# Substitutions in a minibinder against an AlpA family phage regulatory protein

The target is an AlpA family phage regulatory protein from Acidobacteriota.

Target sequence: MDMDEITGKTSIKSVQQTADVKVRAKLRLGEVERLIKKYRIIVPCLSRQTLQSMCEDGTFETAGSRPTRLGWLVYEDSFWKWARGMEINL

Starting binder sequence: SPYYQVYLRVRPVGDKVVLKVLFKKQKHPPKKNYTEVEWQEGNKIVRFRVEIKEKNGKPIAKITAKSEKETIIKTVEVEPGGKVIVEIPI

This is the structural model for those sequences.
């Protein structure tokens, strides 16, 4: 009977469910340190205290505004955006 | 008086290697008053060294870039959060 009802229900729910679920890879600060060293992004590697400050001031985009039980969780795409940038902010 | 940690970022750009130098103010003296990094791609090698000295009460940085073709020396006054760019042909 109503094609819009069937089509809209299936299409809309599928698209919204896919669009609303975004999984962004996250890095612990130890993993950030290893990547900085591996790719020689900055020499010497930044101290743990400096990396924590970069989480606190928003240089890295993190999961949540506070460290979790695992410490700070830095979104990997944010880390690479910083790493590929032309400027070093400390 | 303040101490500085030197951070170096090295990237190839076209037919040159670009060094970015960042001076980060800190409370404790660094282990060394210099920082070195070597960039190598195949048989092409560039060595960078940054040494901080005090002259007339002011911190001065001597930046040396050395390739097989040439040596470049640049001297700058150190400022908190200061950034210096040095390029050397490979």
């Amino acid at each position: 009977m109503d094609m819009d009802e069937i089509t809209g229900k299936t299409s809309i729910k599928s698209v919204q469910q896919t669009a609303d679920v975004k999984v962004r890879a996250k890095l612990r600060l130890g993993e950030v340190e290893r990547l900085i060293k591996k790719y020689r992004i900055i020499v010497p590697c930044l101290s743990r205290q400096t990396l924590q400050s970069m989480c606190e001031d928003g240089t890295f985009e993190t999961a949540g505004s506070r460290p979790t039980r695992l410490g700070w969780l830095v979104y990997e795409d944010s880390f690479w955006k910083w790493a590929r940038g032309m400027e070093i902010n400390l | 008086s303040p101490y500085y940690q030197v951070y170096l970022r090295v990237r190839p750009v076209g037919d040159k290697v670009v060094l970015k130098v960042l001076f980060k103010k800190q409370k404790h003296p660094p282990k060394k008053n210099y920082t070195e990094v070597e960039w190598q791609e195949g048989n092409k090698i560039v060595r960078f060294r940054v040494e901080i000295k005090e002259k007339n009460g002011k911190p001065i940085a001597k930046i040396t870039a050395k390739s097989e073709k040439e040596t470049i020396i640049k001297t700058v006054e150190v400022e908190p959060g200061g950034k210096v760019i040095v390029e050397i042909p490979i």

All structures and binding effects described here come from computation, not from measurement.

## Design 1: L8->F

L8->F in the binder is expected to lower affinity for the target sharply. L8, on strand 1, makes a backbone-to-backbone hydrogen bond with target V43, whereas the F8 variant cannot be placed reliably on the target. The rigid ring may disturb that backbone pairing. The starting design remains the running best.

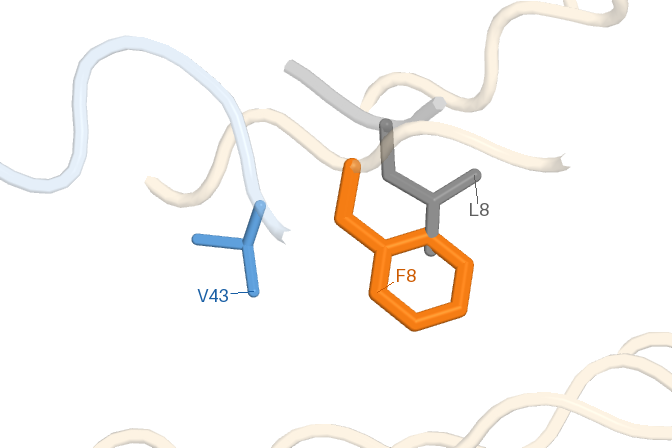
L8->F beside target V43, with the old side chain in gray, the new one in orange and the target in blue. Each close-up shows one of several predicted models, with close polar atoms joined by dashes; a bond that most other predictions lack is treated as absent in the text.

## Design 2: L8->M

The predicted effect of L8->M on binding, judged against the running best, is neutral. Flexible and close to leucine in size, M8 preserves the backbone bond to target V43. Binder R9 adds contacts with target I42, W82 and E87 to no evident benefit, and L8 stays.

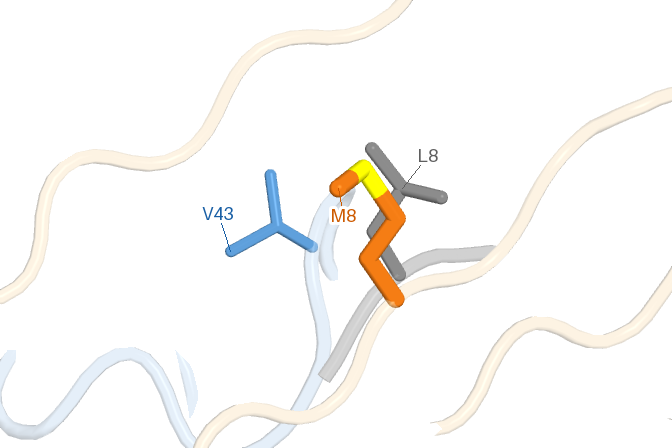
L8->M beside target V43.

## Design 3: V37->D

The likely effect of V37->D is that binding gets stronger. On strand 3, V37 rests against target V43, while D37 forms a salt bridge with target R40 instead. Pairing those charges appears to be worth more than the small hydrophobic contact. D37 is carried forward.

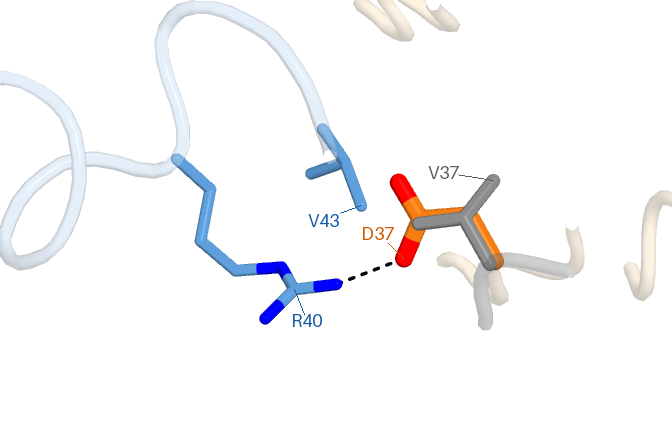
V37->D with target R40 and V43.

## Design 4: R11->K

R11->K in the binder is expected to leave affinity for the target intact. R11, on strand 1, only grazes target R84 and M86. K11 hydrogen-bonds to the backbone of target R84 and G85 and lies against M86, but binder K24 loses contact with target L90. These changes may cancel, and the running best keeps R11.

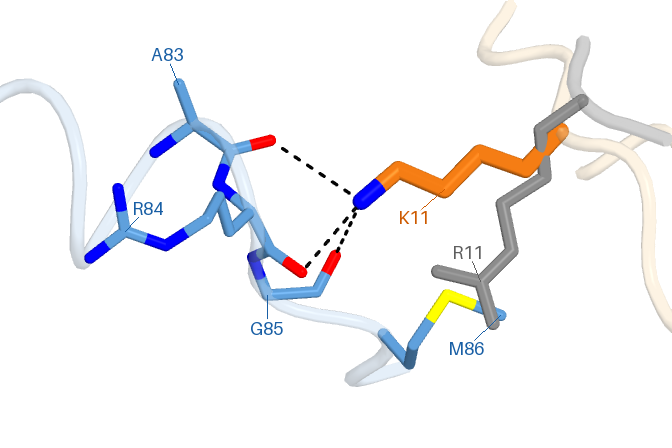
R11->K with target A83, R84, G85 and M86.

## Design 5: L22->V

Judged against the running best, the computed effect of L22->V on binding is an improvement. L22, on strand 2, touches target I88 and L90; the shorter valine keeps only I88. Meanwhile, binder R9 trades a hydrogen bond to the backbone of target A83 for bonds to those of W82 and E87, and also leans on W82. A smaller side chain may let this target segment settle better against the binder. V22 is carried forward.

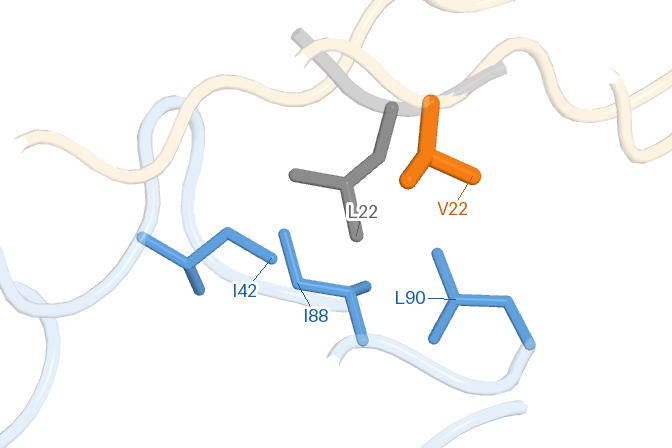
L22->V with target I42, I88 and L90.

## Design 6: Y7->V

The likely effect of Y7->V is that binding gets much weaker. From strand 1, Y7 covers a hydrophobic patch formed by target I42, P44, L46 and L90. Valine is probably too short to span it, and no dependable model of the complex emerges. Y7 stays.

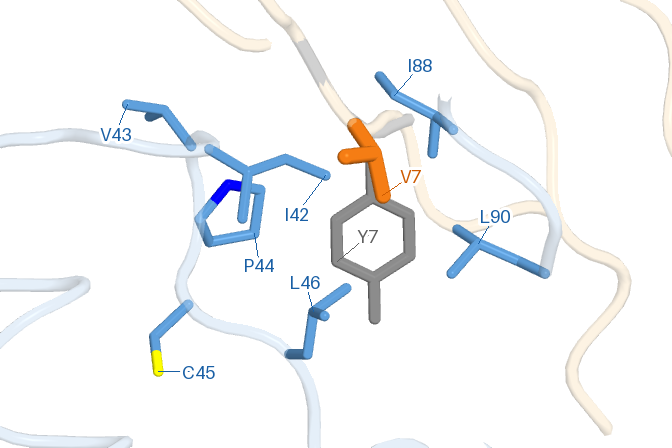
Y7->V, with the variant laid onto the earlier design's pose, near target I42, P44, L46 and L90.

## Design 7: Y7->F

Y7->F in the binder is expected to lower affinity greatly. Phenylalanine retains the ring that meets target I42, P44, L46 and L90, yet the binding arrangement becomes uncertain. The hydroxyl seems to matter, though the contacts of Y7 do not show why. The substitution is dropped.

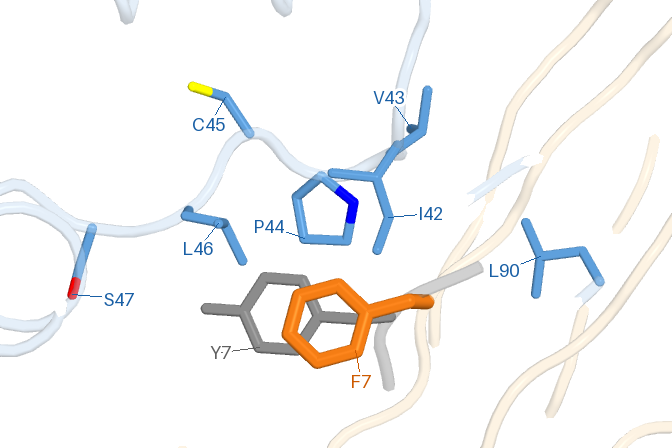
Y7->F near target I42, P44, L46, S47 and L90.

## Design 8: Q5->L

The predicted effect of Q5->L on binding, relative to the running best, is a large reduction. Q5, on strand 1, sits against target P44, and with leucine the binder has no reliable placement. That contact does not explain the result, since leucine could in principle pack against proline too. Q5 stays.

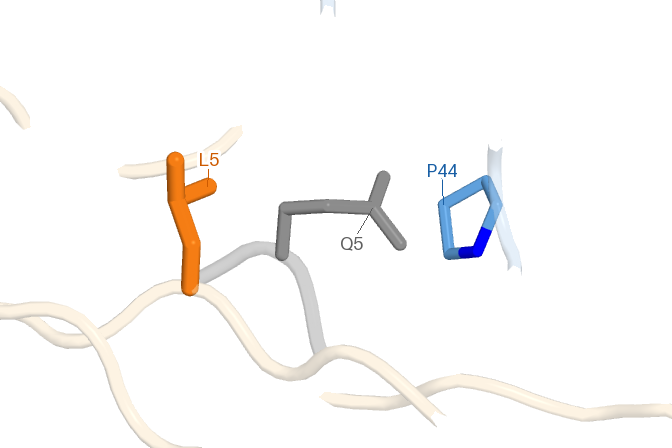
Q5->L beside target P44.

## Design 9: R11->K/K24->I

With R11->K/K24->I, binding is likely to get stronger. The binder shifts on the target. R11 bonds to the backbone of target A83 and touches M86, whereas K11 makes both kinds of contact with target I88. On strand 2, K24 only brushes target T50 and L90, and I24 is similarly light on target I42, L46, T50 and M54.

Binder R9 gains packing against target I41 and E87 but loses its bond to W82. Binder V13 reaches target L90 as binder Y7 leaves it, and binder Q5 parts from target P44. R11->K alone is predicted to be neutral in design 4, which hints at a role for I24, but the background differs and neither substitution can take sole credit. Both are carried forward.

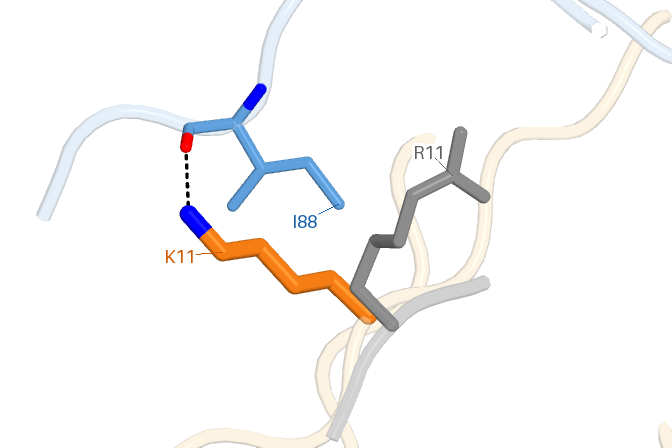
R11->K beside target I88, with the old binder laid onto the new pose.

## Design 10: L8->Y

L8->Y in the binder is expected to lower affinity steeply. Y8 keeps the backbone bond to target V43 and even adds packing against it, so the contacts do not account for the loss. Together with L8->F, this suggests that the position tolerates aromatic rings poorly. L8 stays.

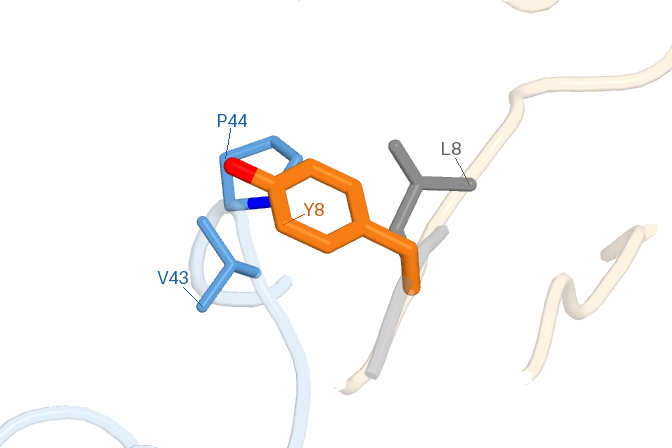
L8->Y with target V43 and P44.

## Design 11: Q26->S

The modelled effect of Q26->S on binding, judged against the running best, is a large reduction. Q26, on strand 2, hydrogen-bonds to target T50. Serine is also polar but probably lacks the reach, and it holds no lasting contact. New packing between binder H28 and target Q49 does not compensate, so Q26 stays.

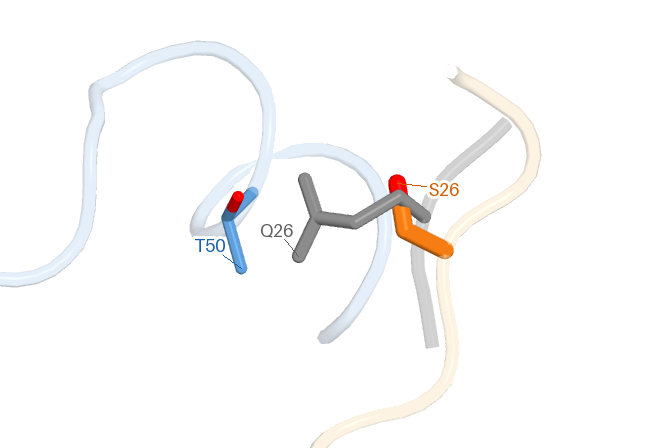
Q26->S beside target T50.

## Design 12: R9->E

The likely effect of R9->E is that binding gets far weaker. R9, on strand 1, hydrogen-bonds to the backbone of target I41 and lies against I41, E87 and I88. The E9 variant yields no trustworthy complex, plausibly because glutamate cannot donate that bond and repels target E87. R9 stays.

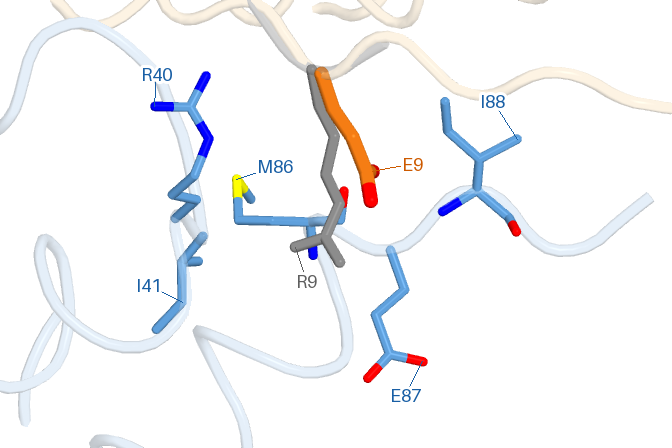
R9->E, with the variant laid onto the earlier design's pose, near target R40, I41, M86, E87 and I88.

## Design 13: V6->A

V6->A in the binder is expected to raise affinity for the target. Both side chains at this strand 1 position only skim target P44, so the contacts leave the gain unexplained. A6 is carried forward.

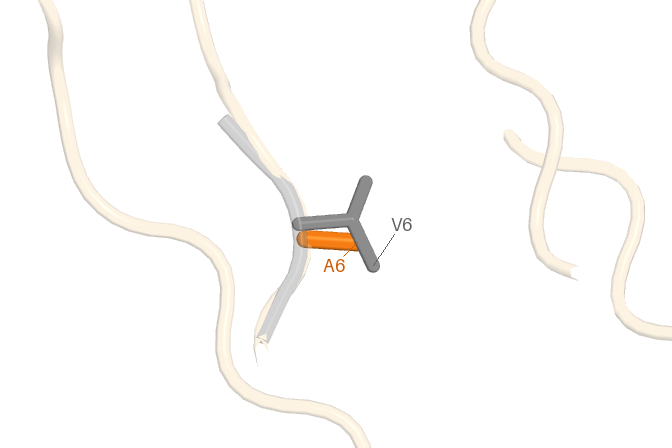
V6->A, with no target residue close enough to be drawn.

## Design 14: L8->M

Against the current running best, the predicted effect of L8->M on binding is neutral. As in design 2, the backbone bond to target V43 survives, suggesting that either nonaromatic side chain supports it. Binder T35 gains contact with target P44, while binder R9 loses contact with target I88. L8 stays.

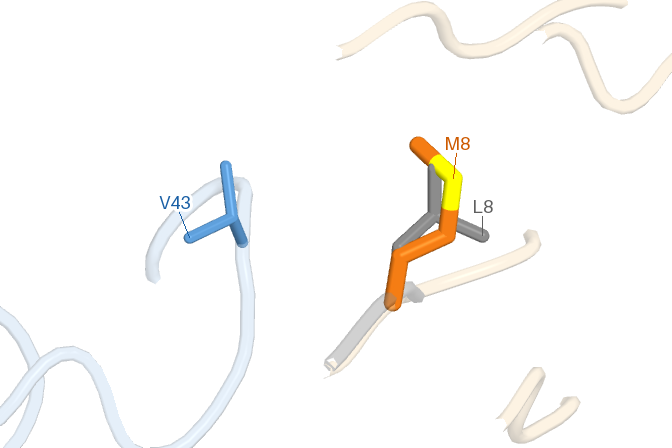
L8->M next to target V43.

## Design 15: K20->V

The likely effect of K20->V is that binding gets much weaker. From strand 2, K20 hydrogen-bonds to the backbone of target G85 and E87 and runs along M86 and I88. Valine keeps only the I88 contact. Binder K11 also loses its bond to target I88, and binder R9 rearranges, forming a salt bridge with target E87. That bridge apparently cannot replace the reach and amino group of K20, which stays.

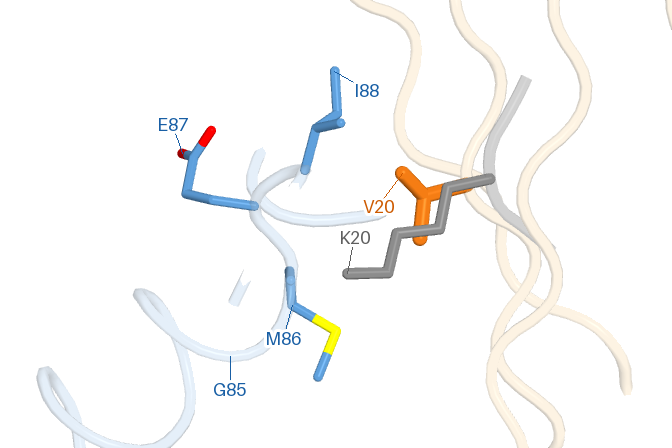
K20->V with target G85, M86, E87 and I88.

## Design 16: I24->L

I24->L in the binder is expected to lower affinity for the target. I24 lightly touches target I42, L46, T50 and M54, while leucine grazes only L46. The two are the same size, so branching may decide the fit, although such faint contacts are thin evidence. I24 stays.

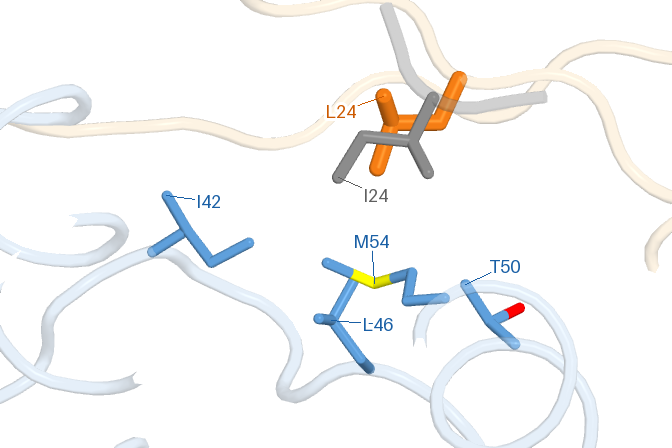
I24->L with target I42, L46, T50 and M54.

## Design 17: R9->M

The computed effect of R9->M on binding, judged against the running best, is a reduction. M9 nestles against target I42, M86 and I88, and binder K20 adds a bond to the backbone of target M86, but the bond to target I41 is gone. The penalty is milder than for R9->E, suggesting that a long neutral chain replaces part of what arginine provides. R9 stays.

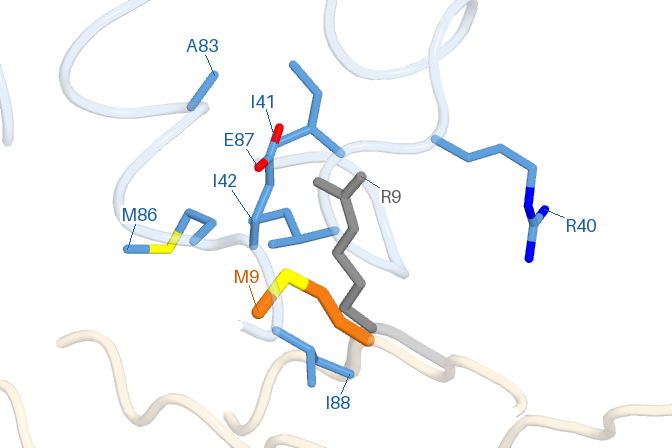
R9->M near target I41, I42, M86, E87 and I88.

## Design 18: Y7->P

The likely effect of Y7->P is that binding gets far weaker. Y7 covers target I42, P44 and L46, of which proline reaches only I42. Proline may also distort the strand. Binder Q5 gains a bond to target T50 and binder I24 closes on target L46, while binder H28 loses its bond to target Q49. Y7 stays.

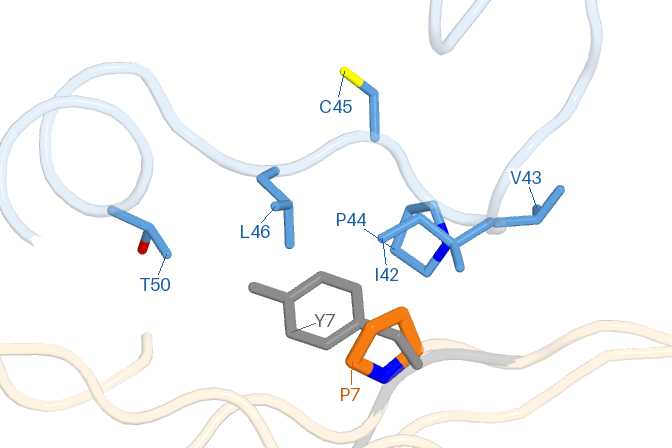
Y7->P near target I42, P44, L46 and T50.

## The overall best design

Design 13 is the overall best. It carries V6->A/R11->K/L22->V/K24->I/V37->D, has a confidently modelled interface, and is predicted to bind far better than the start.

Final binder sequence: SPYYQAYLRVKPVGDKVVLKVVFIKQKHPPKKNYTEDEWQEGNKIVRFRVEIKEKNGKPIAKITAKSEKETIIKTVEVEPGGKVIVEIPI

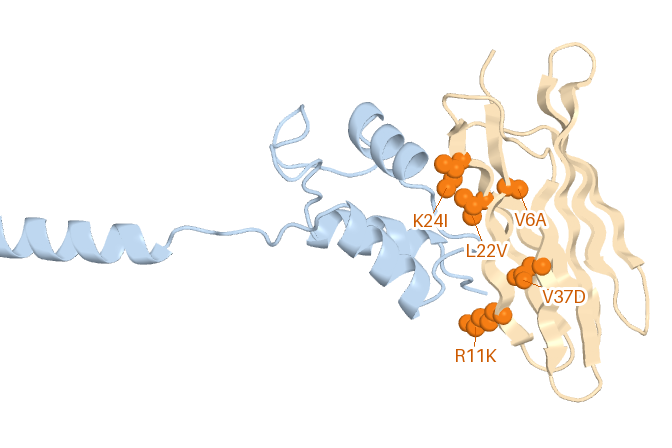
The whole final complex, with the target in pale blue, the binder in pale orange and the side chains that differ from the start as orange spheres.

## What this target wants from a binder

The predictions favor a binder strand paired with the target loop from I41 to L46. Binder Y7 covers the hydrophobic side chains there, and valine, proline and even phenylalanine are poor replacements. Binder position 8 supplies the backbone bond and suits leucine or methionine, but neither phenylalanine nor tyrosine.

Near target G85 to I88, the models favor long, positively charged side chains that both pack and donate hydrogen bonds to backbone. Binder K11 and K20 do this, and binder R9 links the segment to target I41. Elsewhere, binder Q26 reaches target T50. Binder K27 and H28 meet target E56 and Q49, though their importance is untested.

The predictions also prefer smaller side chains at binder positions 6 and 22 (alanine and valine), and isoleucine over leucine at 24. They favor aspartate over valine at 37, although its salt bridge is not among the final contacts. They argue against leucine at 5, glutamate or methionine at 9, and shortening the hydrogen-bonding side chains at 20 and 26.